The starting design is an antibody Fv set against the ferredoxin subunit of ethylbenzene dioxygenase from Pseudomonadota. All structures and outcomes here are predictions, with no measurements behind them.

Target: MNELIKVCATGDVAGDMTALEIQGFPPLAAFNVDGRIYITSNVCTHNTALLTDGYFENDIVECPLHGGTFNVCTGKALSFPCEIALQTYEVVVQDGAVFVRAPADASCPKKTA

Starting design: VH: QVQLVQSGAEVKKPGSSVKVSCKASGYSIRKVESHWVRQAPGQGLEWIGYIFLRYDETEYNQKFKDKATITADESTNTAYMELSSLRSEDTAVYYCARFPLSDRYWGQGTLVTVSS VL: DIQMTQSPSTLSASVGDRVTITCSASSSVSAVHWYQQKPGKAPKLLIYTTDLLKSGVPARFSGSGSGTEFTLTISSLQPDDFATYYCHQRNGGTHTFGQGTKVEVK

In silico complex, binder last:
């Protein structure tokens, strides 16, 4: 089990979606789905656009560029041109803080920046 | 509150040009694609193209590539579509629109009439 | 480009009828959106991403389909539902609408 890393407070995701920049992770997006918090990669899998620059409704995010959509709970790509699922992260909410479990392959070098 | 307000109807002669405007409020046009769609009398909807300022991207339906020029002015939050070399078959209602998820808004439409 | 063909082009129906409109794509698409348009008005979204009902749209409207075949269903037609309906798809940077289906009073 990889360690839990605090990424924000629950209040930071009270609206609908928020970009998270966490050292050691690729760009992350946090989504509030009826009070539950989900965290995925913030990078559209079809291009380099950020999902938090797009649109979010219920449990669906639309990439701002070219209209691809994903389910934020599962990461599943729902519409073309997006075909590859988003990376999702295990979320733990504790004492008003939001944590993610560090990815199992966190050994990737800093060249991912 | 999101609104798209288009310029008024135009009556034009064949061979001239027209520039239709679409002023957005409630959001920044830099952050959203601004689309244009036309509807000739008694006909269906035809997508013309879009501009997306944030990504410096403009795309056109191939049918309209030599007819329409889509631009935008971030400082006035206004998108534009210019139609050139107008012909009678260009008579239509022209809509601006945005297409994210269920948050889809259309302008009220601009009737362009081309007659001799 | 992907072509979208709706059927029927015109449909005569009575209040209370179940109405089904189909939209066929020339090649596979991942999602279709449905719009209602009344004369002199801009189109209004009903269904997005094939089967998701826009907030405020009556539950008698539903959508389904996959691949090349998609349907819009009105379970019990109401007076407000006499209109023209369009399907719409996006393929990357390009968009295509069906030619429309007019639902009119029988």
């Amino acid at each position: 089990m990889n360690e839990l890393i605090k990424v924000c407070a629950t209040g930071d995701v009270a609206g609908d979606m928020t970009a998270l920049e966490i050292q050691g992770f690729p760009p992350l997006a946090a989504f509030n789905v009826d009070g539950r918090i989900y965290i995925t990669s913030n990078v559209c899998t079809h291009n380099t656009a950020l999902l938090t620059d797009g649109y979010f409704e219920n449990d669906i995010v639309e990439c701002p560029l070219h209209g691809g959509t994903f389910n934020v709970c599962t990461g599943k790509a729902l519409s073309f041109p997006c075909e590859i699922a988003l990376q999702t992260y295990e979320v733990v909410v504790q004492d008003g803080a939001v944590f993610v479990r560090a990815p199992a392959d966190a050994s990737c070098p800093k060249k991912t920046a | 509150q999101v609104q798209l307000v288009q310029s008024g109807a135009e009556v034009k002669k064949p061979g001239s040009s027209v520039k239709v405007s679409c002023k957005a409020s409630g959001y920044s046009i830099r952050k959203v694609e601004s689309h244009w769609v036309r509807q000739a009398p008694g006909q269906g909807l035809e997508w013309i193209g879009y501009i997306f300022l944030r990504y410096d991207e403009t795309e056109y339906n191939q049918k309209f590539k030599d007819k329409a020029t889509i631009t935008a002015d971030e400082s006035t939050n206004t998108a534009y579509m210019e139609l050139s070399s107008l012909r009678s078959e260009d008579t239509a209602v022209y809509y601006c629109a945005r297409f994210p998820l269920s948050d889809r808004y259309w302008g009220q439409g601009t009737l362009v009439t081309v007659s001799s | 480009d992907i072509q979208m063909t709706q059927s029927p082009s015109t449909l005569s129906a009575s209040v209370g009828d179940r109405v089904t409109i189909t939209c066929s794509a020339s090649s596979s698409v991942s999602a279709v959106h449905w719009y209602q348009q009344k004369p002199g008005k801009a189109p209004k979204l009903l269904i997005y991403t094939t089967d998701l009902l826009k907030s405020g749209v009556p539950a008698r409207f539903s959508g389904s389909g996959s691949g090349t075949e998609f349907t819009l269903t009105i379970s019990s037609l109401q007076p407000d539902d006499f209109a023209t309906y369009y399907c719409h798809q996006r393929n990357g940077g390009t968009h295509t609408f069906g030619q429309g289906t007019k639902v009119e009073v029988k």

Numbering is sequential along each chain, and binder residues are marked VH or VL. The second VH loop lies against target Asp53 and Pro64 to His66, while the third covers the strands bearing target Tyr55, Glu57, Ile60 and Glu62. VL reaches target His66, Gly67, Ser79 and Phe80. This design is the first lead.

## Step 1

Lysine goes in place of both VH Arg54, which forms a salt bridge with target Asp53, and VL Leu52, which rests on target Ile60. Aspartate goes in place of VL Gly92, at the interface's edge. Predicted affinity is about flat, so the current lead stands. Both lysines preserve the old contacts, and a new hydrogen bond from the aspartate to target His46 brings no evident net gain.

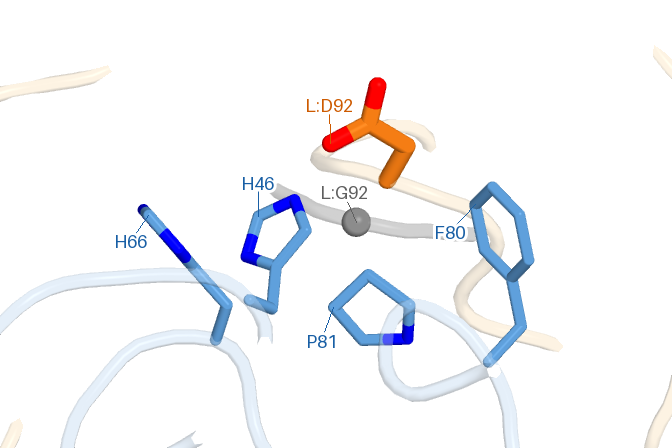
Aspartate (orange) in place of VL Gly92 (gray), with target His46, His66 and Phe80 in blue. Only one of the repeated predictions is pictured each time, with dashes for its possible hydrogen bonds; the description keeps to bonds found in a majority of the models.

## Step 2

Valine goes in place of VH Leu101, which spreads across the target strands, and arginine in place of VL Tyr48, a hydrogen-bond partner of target Glu57. The result is a looser predicted binder than the current lead. No reliable pose emerges, but valine may be too short to span that surface.

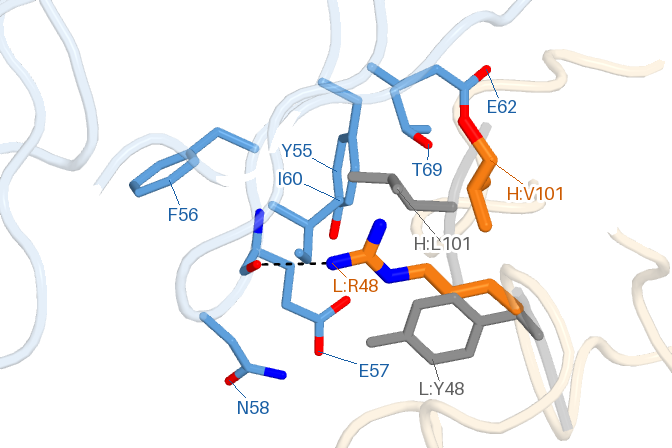
Valine in place of VH Leu101 and arginine in place of VL Tyr48, near target Tyr55, Glu57 and Ile60.

## Step 3

Lysine goes in place of VL Tyr48, leucine in place of VL Arg90 and valine in place of VL Asn91. The originals meet target Glu57, His66 and Phe80, respectively. Predicted binding goes down sharply. The pose is uncertain, though leucine cannot reproduce arginine's side-chain hydrogen bond to the target His66 backbone.

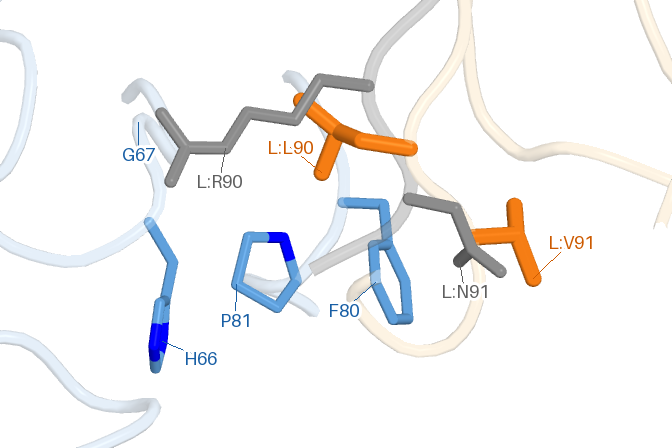
Leucine in place of VL Arg90 and valine in place of VL Asn91, near target His66 and Phe80.

## Step 4

Isoleucine goes in place of VH Lys31, which grazes the target, and leucine in place of VL Ser30, which hydrogen-bonds to the target Phe80 backbone. Affinity is expected to stay roughly level, and neither edit is kept. Isoleucine makes a backbone hydrogen bond with target Tyr55, while leucine's packing along target Leu78 to Phe80 may offset serine's lost bond.

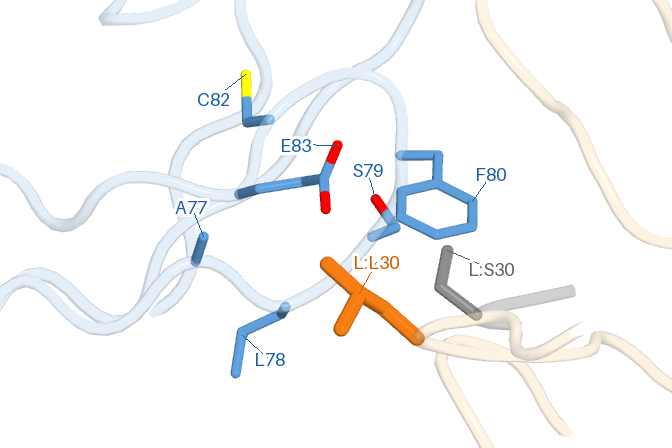
Leucine in place of VL Ser30, near target Leu78, Ser79 and Phe80.

## Step 5

Leucine goes in place of both VH Tyr50, which brushes target His66, and VL Arg90, which bonds to that residue's backbone. Computed affinity decreases relative to the current lead. Without a dependable pose, arginine's loss is only the likelier cause.

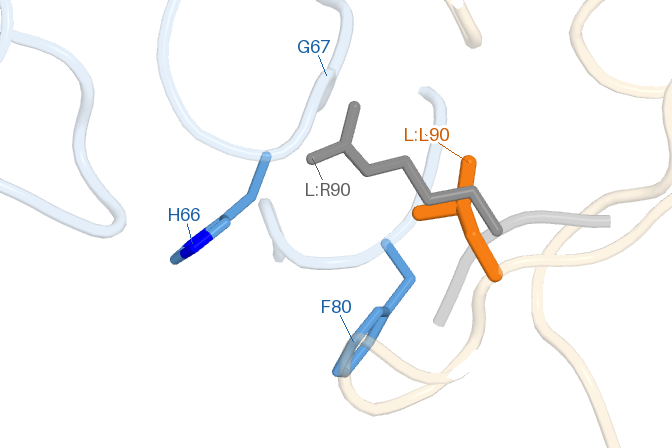
Leucine in place of VL Arg90, near target His66 and Gly67.

## Step 6

Histidine goes in place of VH Phe52, which lies on target Pro64 and Leu65, and leucine in place of VH Pro100, against target Tyr55. In silico, affinity improves, and this variant becomes the current lead. Histidine hydrogen-bonds to the target Pro64 backbone, and leucine keeps the contact with the tyrosine. Either the new bond or a better hydrophobic fit could be responsible.

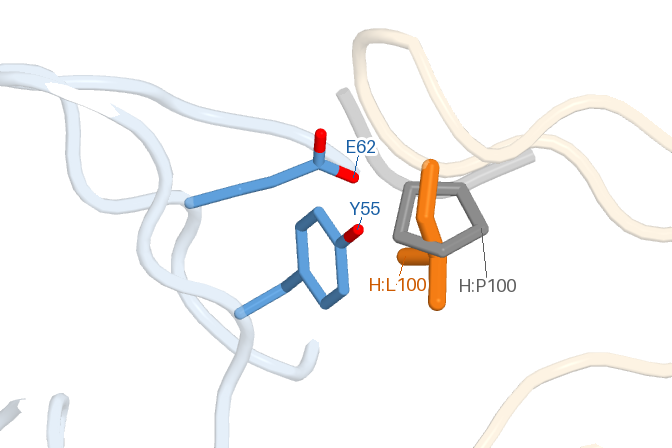
Leucine in place of VH Pro100, near target Tyr55 and Glu62.

## Step 7

Alanine goes in place of VH Arg98, which skims target Tyr55, methionine in place of VH Leu101 on the strands, and serine in place of VL Arg90 at target His66. Predicted affinity is far down. No pose is trustworthy, but disturbing two central contacts plausibly explains the loss.

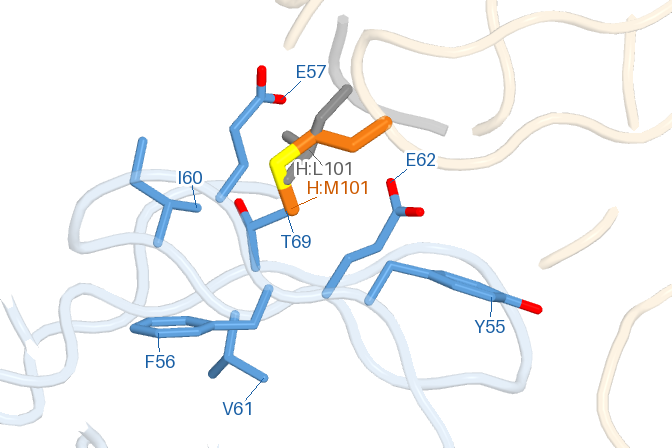
Methionine in place of VH Leu101, near target Tyr55, Ile60 and Glu62.

## Step 8

Lysine goes in place of VL Arg90 and VL Gly92, and glutamine in place of VL Asn91, in the loop facing target His66 and Phe80. The modelled binder is much looser than the current lead. All three new residues reach target Phe80, and the bond to target His66 survives. Some packing on target Glu57 disappears, but the contacts hardly explain so large a fall.

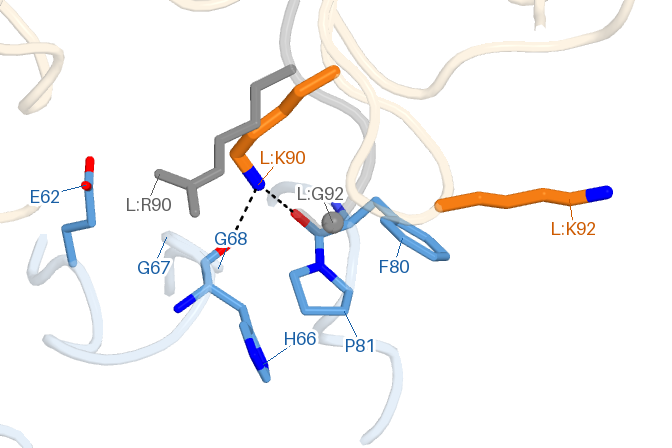
Lysine in place of VL Arg90 and VL Gly92, near target His66, Gly67 and Phe80.

## Step 9

Phenylalanine goes in place of VH Leu100, on target Tyr55, and tyrosine in place of VH Ser102, which hydrogen-bonds to target Glu57 through backbone and side chain. Predicted binding drops steeply. The pose is unresolved, though the rings may crowd this loop.

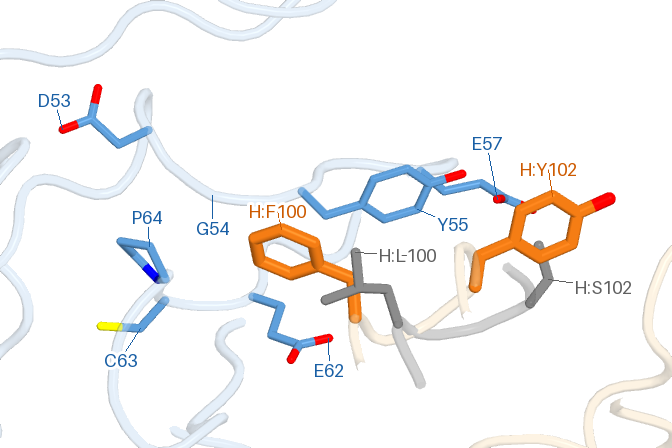
Phenylalanine in place of VH Leu100 and tyrosine in place of VH Ser102, near target Tyr55 and Glu57.

## Step 10

Valine goes in place of VH Glu57, which hydrogen-bonds to target His66, and glutamate in place of VH Ser102, the partner of target Glu57. Affinity is expected to sink far below the current lead's. No convincing pose forms, and repulsion between the new glutamate and the target's is one possible cause.

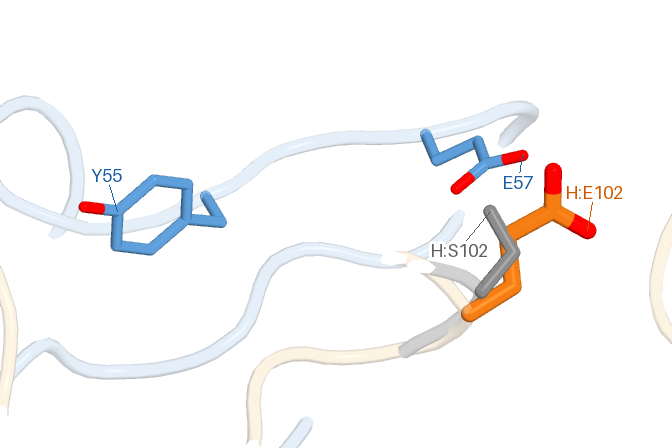
Glutamate in place of VH Ser102, near target Tyr55 and Glu57.

## Step 11

Glutamate goes in place of VH Tyr50, just within reach of target His66, and serine in place of VH Asp103, which leans on target Tyr55. Computed affinity roughly matches that of the current lead, which stays. Serine keeps the contact and glutamate makes no lasting one, suggesting that neither original side chain is essential.

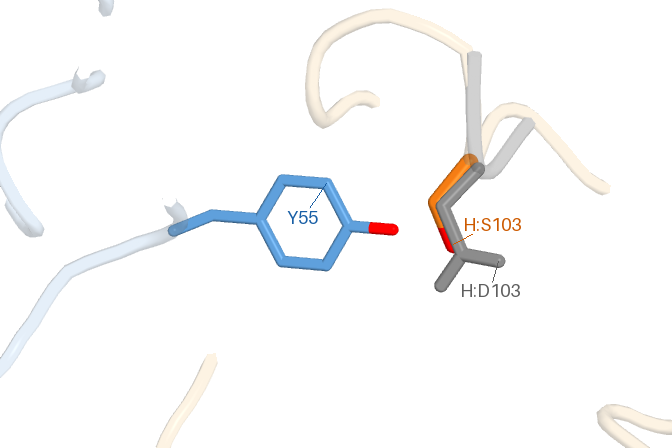
Serine in place of VH Asp103, near target Tyr55.

## Step 12

Serine again goes in place of VH Asp103, now with arginine in place of VH Tyr50 and glutamine in place of the salt-bridging VH Arg54. In silico, affinity is about on par, and the edits are set aside. Arginine hydrogen-bonds to target His66 and glutamine to target Asp53, so the original salt bridge appears replaceable.

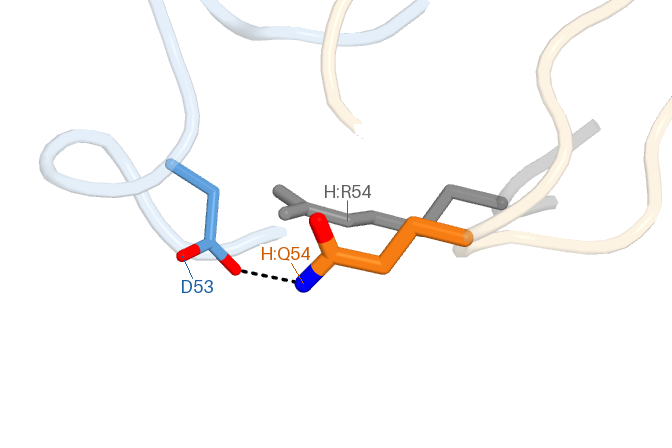
Glutamine in place of VH Arg54, near target Asp53.

## Step 13

Leucine goes in place of VH Arg54, paired with target Asp53, and tryptophan in place of VL Ala31, which has no stable contact. Predicted affinity is up, and both edits enter the current lead. Tryptophan reaches target Leu78, and leucine rests on target Asp53 while VH Lys31 takes over the salt bridge. Burying more hydrophobic surface probably helps, though neither edit is tested alone.

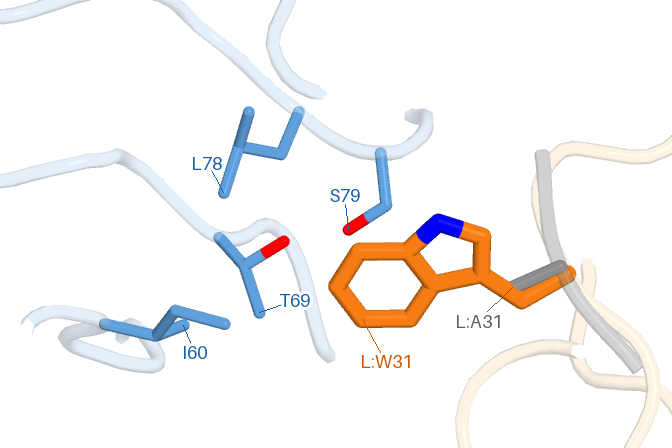
Tryptophan in place of VL Ala31, near target Thr69, Leu78 and Ser79.

## Step 14

Glycine goes in place of both VH Glu57 and VL Ser30, which hydrogen-bond to target His66 and Phe80, respectively. The result is predicted to bind more loosely than the current lead. Neither glycine holds a contact, so the lost bonds or added loop flexibility may be the cost.

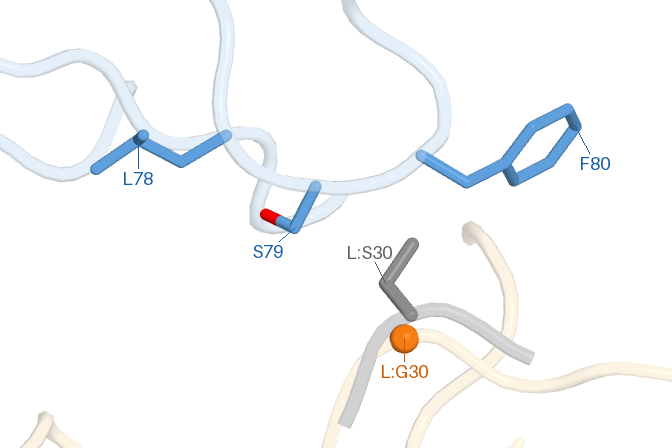
Glycine in place of VL Ser30, near target Ser79 and Phe80.

## Step 15

Aspartate goes in place of VH Glu57 at target His66. Lysine goes in place of VL Leu52 and glutamine in place of VL Thr94, both without steady contacts in the current lead. Predicted binding goes up, and all three are carried forward. Aspartate lies against target Leu65 instead, and VH Tyr55 gains a hydrogen bond to the target Leu50 backbone. The shorter acid may let its loop settle, although the VL edits could contribute without touching the target.

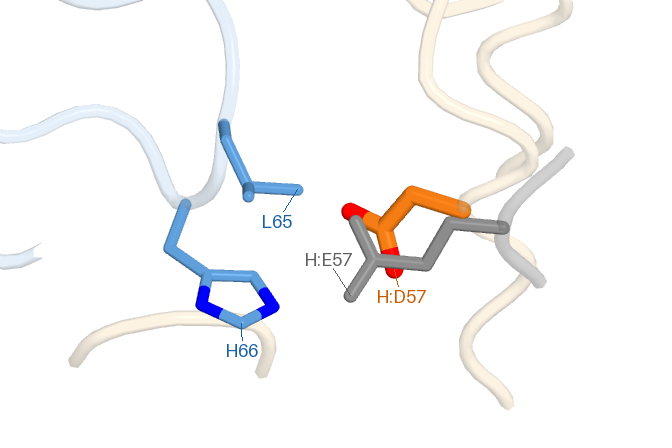
Aspartate in place of VH Glu57, near target Leu65 and His66.

## Step 16

Tyrosine goes in place of both VL Lys52, which lacks a steady contact, and VL Gly93, which grazes target His66. Affinity is expected to fall below the current lead's. Neither ring gains a contact, and VH His52 loses its packing on target Pro64, which is at best a partial explanation.

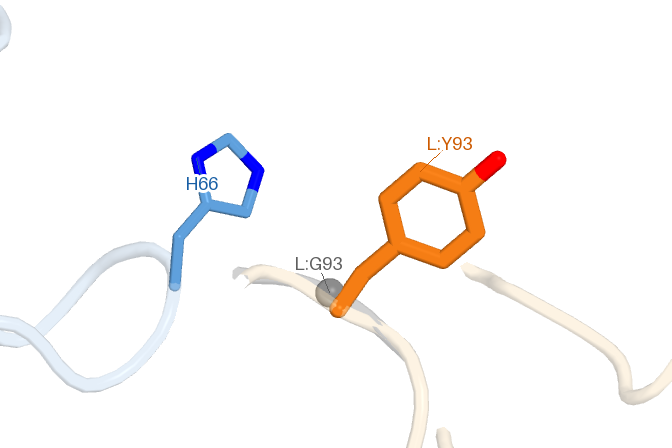
Tyrosine in place of VL Gly93, near target His66.

## Step 17

Valine goes in place of VH Ser102 at target Glu57. At the rim, arginine goes in place of VL Gly92 and asparagine in place of VL Gly93. Computed affinity decreases greatly. Arginine reaches target His46 and Phe80, but valine only packs where serine made hydrogen bonds, probably leaving the target's carboxylate short of partners.

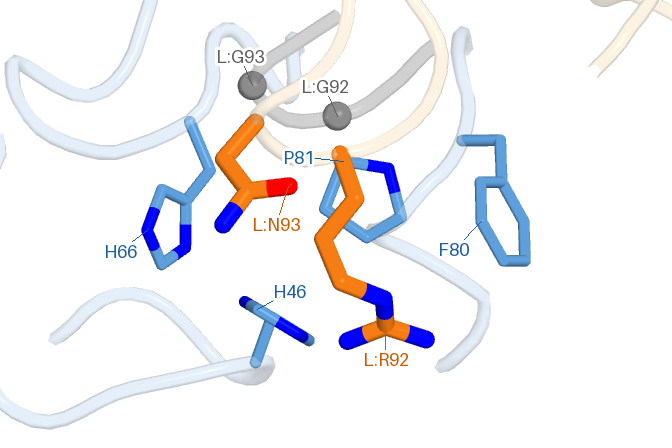
Arginine in place of VL Gly92 and asparagine in place of VL Gly93, near target His46, His66 and Phe80.

## Step 18

Asparagine goes in place of VH Leu100 and VH Ser102, at target Tyr55 and Glu57, and arginine in place of VL Ser30, at target Ser79 and Phe80. In silico, affinity declines steeply. New hydrogen bonds reach target Glu62 and Leu78, but the side-chain bonds to target Glu57, Pro64 and Phe80 vanish, apparently a poor exchange.

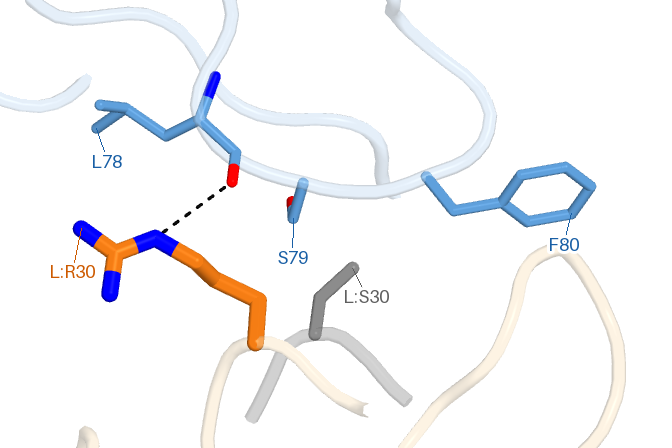
Arginine in place of VL Ser30, near target Leu78, Ser79 and Phe80.

## The final design

The best design is that of step 15, combining the edits of steps 6, 13 and 15. It is predicted to bind far better than the start, with a confidently modelled interface.

Final design: VH: QVQLVQSGAEVKKPGSSVKVSCKASGYSIRKVESHWVRQAPGQGLEWIGYIHLLYDDTEYNQKFKDKATITADESTNTAYMELSSLRSEDTAVYYCARFLLSDRYWGQGTLVTVSS VL: DIQMTQSPSTLSASVGDRVTITCSASSSVSWVHWYQQKPGKAPKLLIYTTDKLKSGVPARFSGSGSGTEFTLTISSLQPDDFATYYCHQRNGGQHTFGQGTKVEVK

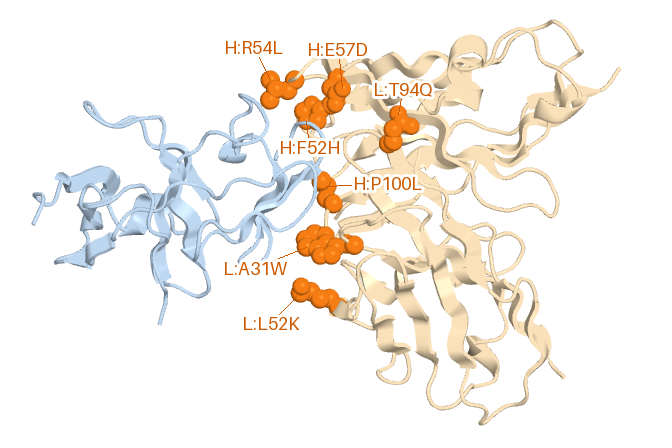
The final complex, with the target pale blue, the binder pale orange and the changed side chains as orange spheres.

The predictions favor leucines at VH 100 and 101 over target Tyr55 and Ile60, with a small hydrogen-bonding serine at VH 102 for target Glu57. They also favor side chains that bond to the target's backbone: VH His52 at target Pro64, VH Tyr55 at target Leu50, VL Ser30 at target Phe80 and VL Arg90 at target His66. Around these, the best model sets a large aromatic at VL 31 against target Leu78, a short acid at VH 57 against target Leu65, and VH Leu54 with VH Lys31 at target Asp53.

The predictions discourage replacing VH Leu101, VH Ser102 or VL Arg90, even conservatively, and trimming hydrogen-bonding side chains to glycine. Every such variant fares worse, although each carries other edits too. Extra contacts at the rim do not appear to repay losses at the center.